# A minibinder for a peptidase A2 domain-containing protein

A tryptophan stands out on a short, acidic helix of the target, a peptidase A2 domain-containing protein. That helix and a neighboring loop form the site studied here.

Target sequence: MQLHSMSKFRFDTKVPVIILTILLEGQGSSKQKIKVALDTGATYTMIPWEIAEILGLEPELSKERVEIITASGVEKAPLVTLKSIVVLGKRIERVEAIVHDLPPKSYVDGLLGIKSLVELKLKIDFEQGILEV

Starting binder sequence: NKRVEITLVVIQDGEEHVHTFPVRNPNGVQFHLARFVRENRLDLSDEDVAEMLAEAQEAVRRGEEATVSRVQ

Structure prediction before any mutation:
């Protein structure tokens, strides 16, 4: 058994949000980078409608919808499957994501949800400001 | 369906900021507007953002190319 390599990344504990840039892979060889907020309150990773379309995921044709709770109330969003994502240098395959746009003044494009965080086996040290994967 | 070319223009502090993009679905406009505002540090009011979004989305629904602009 090879030792599992643990990678450490610093974040500013004085900023009230953890923002990451992640790489999304969709249909074929399509790839897109987006900014996401790390969000343990979100079940699914959330990506913008335009990104899902560019990645060839055809959100308008998705047969599965997921109820989400937003600031404006309860909405239904298409569920799509990304071929992979890369987060903090670690690749996760076959990632389910919901397609939904954040408000225009949002600092991020989307959200990195708890299903993805669990798959990453992410450890957060809020005292030291360290993310480990 | 039909891709529509949208151009966003904001003049802020005498500087012209321009973003042109093709979009098929009105839902895609918000992503482009959000990035345009963020990347250019545009100081648009919530009302201006909402109006620009609505104008651009309507153009996409009509299948008509459009330029949507604001001056700060």
């Amino acid at each position: 058994m090879q030792l599992h390599s643990m990678s450490k990344f610093r974040f500013d504990t004085k900023v009230p949000v953890i923002i990451l840039t992640i790489l999304l892979e969709g249909q074929g060889s399509s790839k897109q980078k987006i900014k996401v907020a790390l969000d343990t309150g979100a079940t699914y990773t959330m990506i913008p409608w335009e990104i899902a379309e560019i990645l060839g995921l055809e959100p308008e044709l998705s047969k599965e919808r997921v109820e989400i709770i937003t600031a404006s109330g309860v909405e239904k969003a298409p569920l799509v499957t990304l071929k992979s994502i890369v987060v903090l240098g670690k690749r996760i395959e076959r990632v389910e994501a919901i397609v939904h746009d954040l408000p225009p003044k949002s600092y991020v494009d989307g959200l990195l949800g708890i299903k993805s965080l669990v798959e990453l086996k992410l450890k957060i040290d809020f005292e030291q400001g360290i993310l480990e994967v | 369906n039909k891709r529509v070319e949208i151009t966003l223009v904001v003049i802020q502090d005498g500087e012209e900021h321009v973003h042109t993009f093709p979009v098929r679905n009105p839902n895609g406009v918000q992503f482009h507007l959000a990035r345009f505002v963020r990347e250019n540090r545009l100081d648009l009011s919530d009302e201006d953002v909402a109006e620009m979004l609505a104008e651009a989305q309507e153009a996409v629904r009509r299948g008509e190319e459009a330029t949507v602009s604001r001056v700060q």

The 72-residue binder approaches mainly through its first helix. Its Asn27 lies against target Trp49, its Phe31 sits among target Pro48, Glu50, Ile51 and Asp109, and its Gln30 and Ala34 meet the target loop at Pro104. All structures and binding changes come from a computer model's assessment of each variant, not from measurement. Substitutions are made in the working design, the best one so far.

Design 1. With p.Arg35Lys, predicted binding is essentially unchanged, and the starting design stays. Arg35, on the binder's first helix, forms a salt bridge with target Asp109 and a hydrogen bond to the backbone of target Lys33, whereas lysine only grazes Asp109. These bonds appear dispensable, although a new salt bridge between binder Arg24 and target Glu53 may compensate.

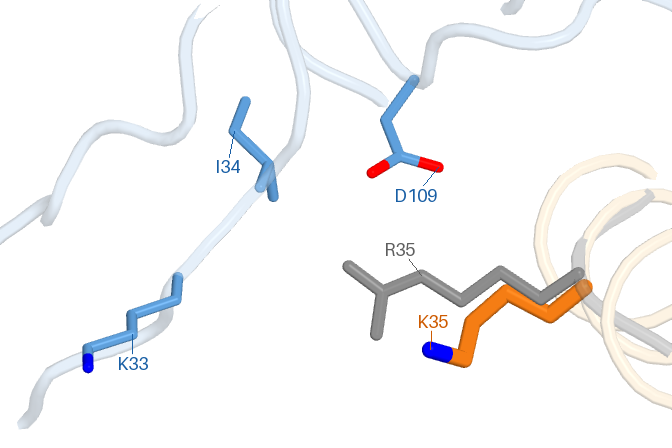
The p.Arg35Lys substitution, with the old side chain gray, the new one orange, and target Lys33, Ile34 and Asp109 blue. The close-ups each come from a single predicted structure, whose polar contacts are dashed; a bond that most other predictions lack is treated as absent in the text.

Design 2. The predicted effect of p.Phe31Val + p.Arg38Tyr is strongly negative, and neither is kept. The binder can no longer be placed reliably. Valine probably underfills the ring's space beside target Pro48 and Ile51, and tyrosine cannot reproduce the salt bridge from binder Arg38 to target Asp109. Either loss could be responsible.

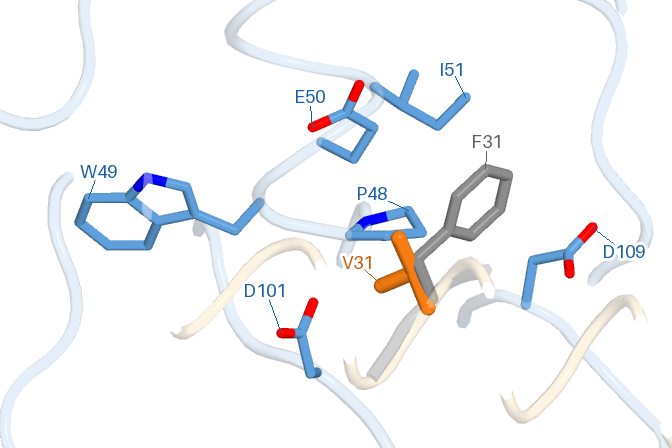
The p.Phe31Val substitution, overlaid on the earlier pose, with target Pro48, Glu50, Ile51 and Asp109.

Design 3. For p.Phe31Trp, predicted affinity is higher, making this the working design. The indole keeps phenylalanine's packing partners and adds a hydrogen bond to target Asp109, while binder Arg35 loses its bonds to target Lys33 and Asp109. A larger ring with a polar group plausibly suits this partly hydrophobic, partly acidic surface.

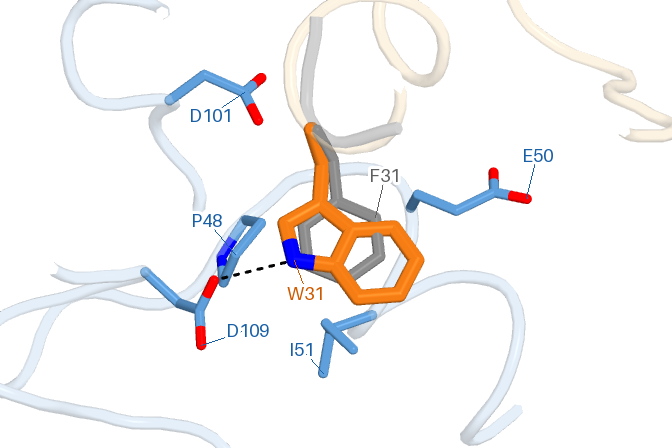
The p.Phe31Trp substitution among target Pro48, Glu50, Ile51, Asp101 and Asp109.

Design 4. The pair p.Trp31Tyr + p.Val49Leu gives stronger predicted binding, and both are carried forward. Tyrosine touches the same target residues as tryptophan but lacks its hydrogen bond to Asp109. On the binder's second helix, leucine rests against target Pro104 and Lys105, as valine does. The contacts do not explain the gain, and neither substitution can be credited alone.

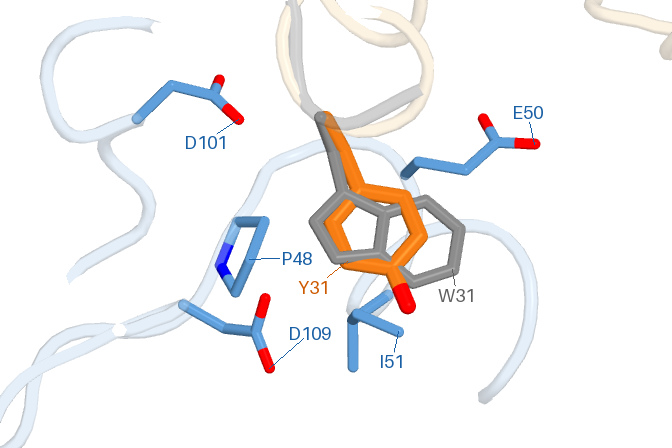
The p.Trp31Tyr substitution among target Pro48, Glu50, Ile51, Asp101 and Asp109.

Design 5. After p.Tyr31Lys, predicted binding is much weaker, so tyrosine stays. No dependable arrangement of the complex emerges. Although lysine complements the charge of target Glu50 and Asp109, its flexible chain presumably cannot replace a broad ring against target Pro48 and Ile51.

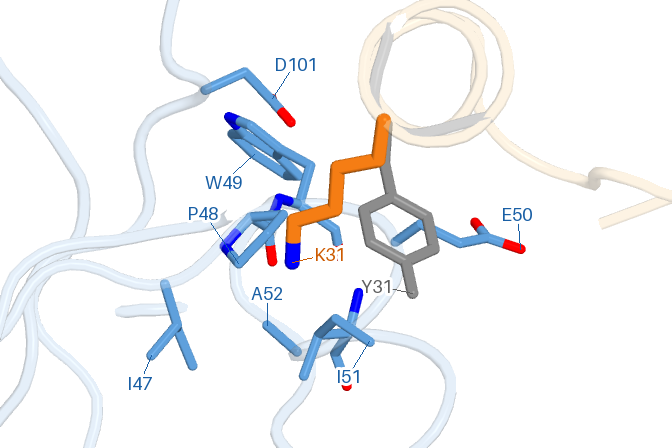
The p.Tyr31Lys substitution, overlaid on the earlier pose, with target Pro48, Glu50, Ile51 and Asp101.

Design 6. Combining p.Gln30Arg + p.Asp46Tyr makes predicted affinity far lower, and both are dropped. Arginine still meets target Asp101 but loses glutamine's contact with target Pro104 and its hydrogen bond to the Leu102 backbone. Tyrosine, on the second helix, gives up aspartate's salt bridge to target Lys105. Both changes seem to loosen the hold on the target loop, despite a new pairing of binder Arg3 with target Glu50.

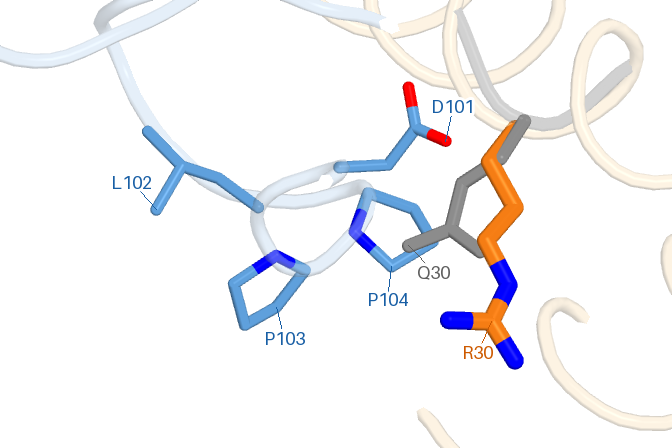
The p.Gln30Arg substitution beside target Asp101, Leu102, Pro103 and Pro104.

Design 7. With p.Asn27Leu + p.Gly28Ala, the predicted effect is positive, and both enter the working design. Near the start of the first helix, leucine takes over asparagine's contact with target Trp49, and alanine rests on target Glu50, which glycine scarcely reaches. Binder Asn25 also gains contact with target Glu53. Leucine may suit the indole better and alanine may steady the helix, but their contributions are not separated.

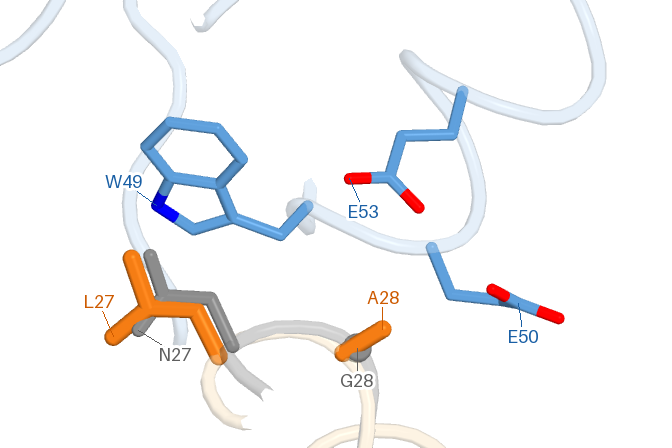
The p.Asn27Leu + p.Gly28Ala substitutions beside target Trp49, Glu50 and Glu53.

Design 8. The pair p.Leu27Trp + p.Leu49Tyr yields much weaker predicted binding and is set aside. The two leucines cover target Trp49 and target Pro104 and Lys105, respectively. With aromatic replacements, the binder's position becomes uncertain, perhaps because one or both rings are too bulky.

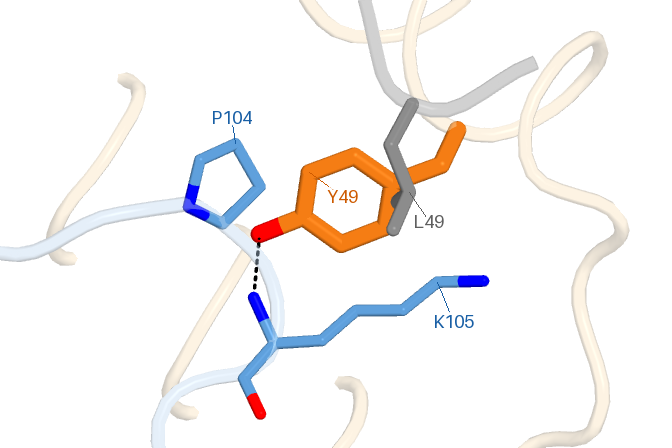
The p.Leu49Tyr substitution beside target Pro104 and Lys105.

Design 9. For p.Arg35Ile + p.Leu49Glu, the predicted effect is strongly negative, and the working design stands. The modelled complex is too uncertain to show new contacts. Binder Arg35 by now hardly reaches target Asp109, so suspicion falls on placing a carboxylate against target Pro104, even with Lys105 adjacent. Beta-branched isoleucine could also disturb the binder's helix.

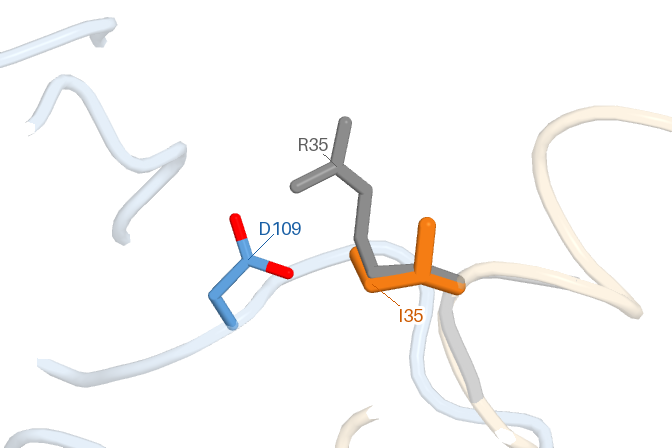
The p.Arg35Ile substitution, overlaid on the earlier pose, with target Asp109.

Design 10. With p.Arg38Tyr + p.Leu49Glu, predicted affinity is far lower, and neither is retained. In the working design, binder Arg38 lies along target Tyr107 and Val108, bonds to the Tyr107 backbone and pairs with target Asp109. The variant lacks that positive charge and finds no credible placement. Each substitution also appears in an earlier losing pair, so the blame remains unresolved.

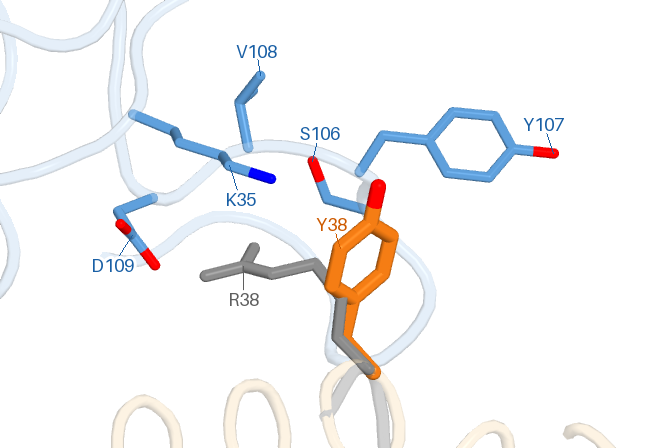
The p.Arg38Tyr substitution, overlaid on the earlier pose, with target Tyr107, Val108 and Asp109.

Design 11. The substitution p.Ala28Leu makes predicted binding much weaker, so alanine remains. Its methyl group sits directly on target Glu50, and with leucine the binder has no well-defined position. The two helices probably approach too closely here for a long side chain.

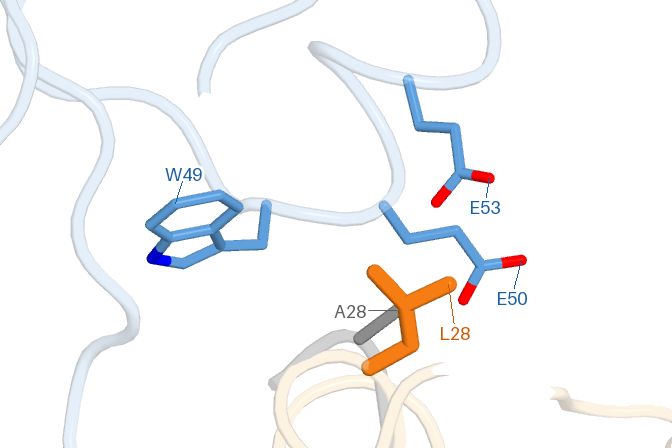
The p.Ala28Leu substitution facing target Trp49, Glu50 and Glu53.

Design 12. For p.Leu27Asp, predicted affinity is much lower, and leucine is kept. Aspartate still touches target Trp49, and binder Gln30 gains a hydrogen bond to the backbone of target Asp101, but binder Asn25 loses contact with target Glu53. A carboxylate is likely a poor cover for the indole, especially on an already acidic helix.

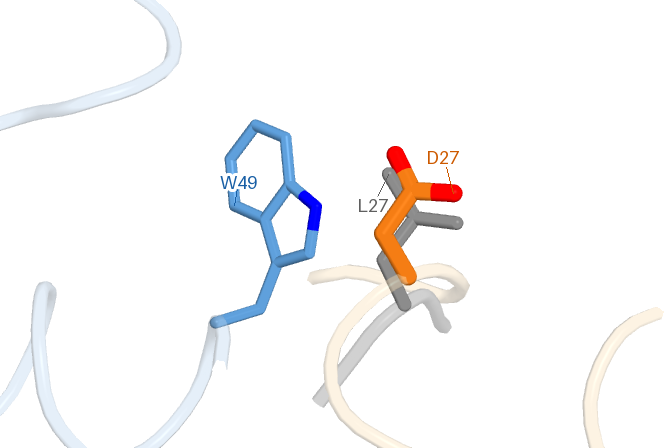
The p.Leu27Asp substitution beside target Trp49.

Design 13. The predicted effect of p.Ala28Met + p.Leu44Ser is strongly negative, and both are discarded. No trustworthy interface is modelled. Methionine may crowd target Glu50, where alanine fits. Binder Leu44, in a loop, bonds to target Lys105 through its own backbone, which serine could also do, although it might alter the loop's shape.

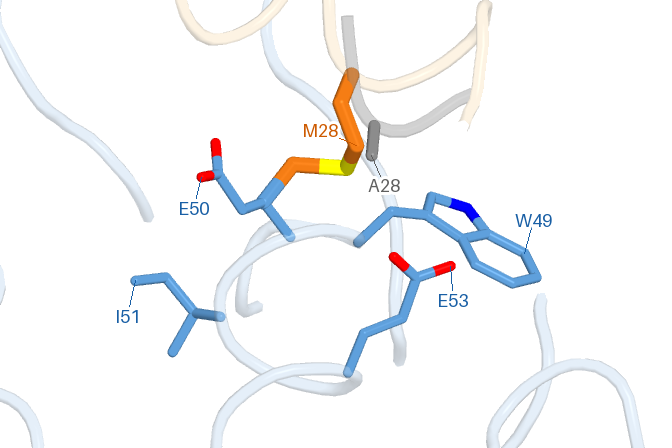
The p.Ala28Met substitution facing target Trp49, Glu50, Ile51 and Glu53.

Design 14. With p.Tyr31Ile, predicted binding is far weaker, and tyrosine stays. Binder Tyr31 nestles among target Pro48, Glu50, Ile51 and Asp109, and its backbone now bonds to target Asp101. Isoleucine leaves the binding mode unresolved, suggesting that hydrophobicity without a flat aromatic ring is insufficient.

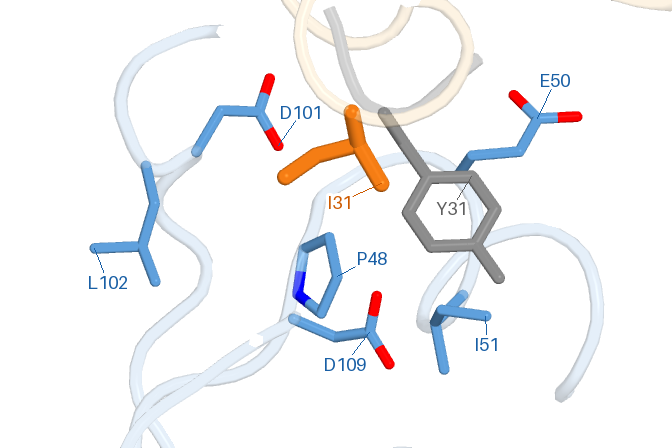
The p.Tyr31Ile substitution among target Pro48, Glu50, Ile51, Asp101 and Asp109.

Design 15. Together, p.Ala28Val + p.Tyr31Leu give much lower predicted affinity and are not adopted. The new contacts cannot be read with confidence. Valine adds bulk against target Glu50, while leucine removes the ring beside target Pro48 and Ile51. Earlier designs suggest that either could be costly.

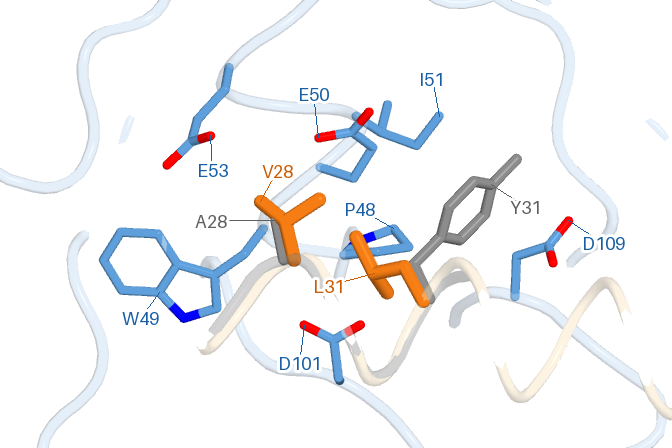
The p.Ala28Val + p.Tyr31Leu substitutions, overlaid on the earlier pose, with target Pro48, Trp49, Glu50 and Ile51.

Design 16. For p.Ala28Ile, the predicted effect is strongly negative, and alanine is retained. Isoleucine reaches target Trp49 and Glu53 as well as Glu50, while binder Asn25 loses its contact with Glu53. The wider contact probably reflects crowding between the helices rather than a closer fit.

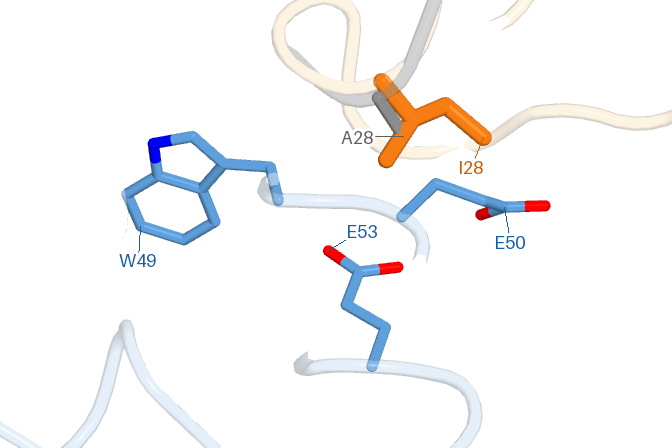
The p.Ala28Ile substitution facing target Trp49, Glu50 and Glu53.

The best overall is design 7, which carries p.Asn27Leu + p.Gly28Ala + p.Phe31Tyr + p.Val49Leu. Its predicted binding is much stronger than that of the starting design, and its interface is modelled with confidence.

Final binder sequence: NKRVEITLVVIQDGEEHVHTFPVRNPLAVQYHLARFVRENRLDLSDEDLAEMLAEAQEAVRRGEEATVSRVQ

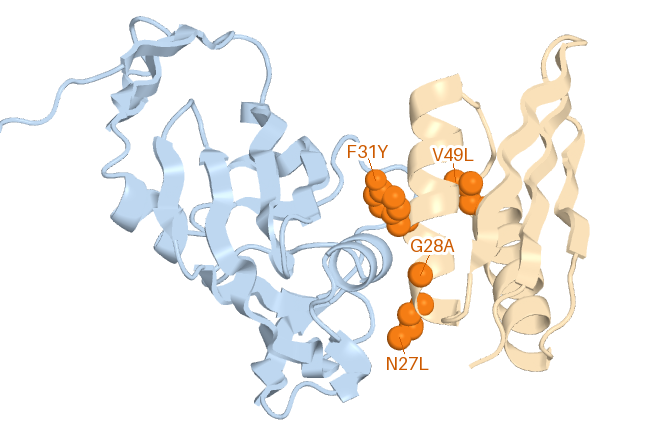
The whole final complex, with the target pale blue, the binder pale orange, and side chains that differ from the start as orange spheres.

Against the target helix, the predictions favor an aromatic ring at binder position 31, a hydrophobic leucine at 27 to cover target Trp49, and a residue as small as alanine at 28. Binder His32, Asn25 and Arg24 add polar contacts to target Glu50, Glu53 and Glu60, respectively, though their importance is untested.

Along the target loop, the favored design has binder Gln30 bonding to the backbone, Leu49 against target Pro104 and Lys105, and the complementary charges of Arg38 and Asp46 facing target Asp109 and Lys105. These preferences are less certain because they rest on paired substitutions. Binder position 35 tolerates lysine in the starting design.

The predictions argue most clearly against an aliphatic or charged residue at binder position 31, a negative charge at 27, and bulk at 28.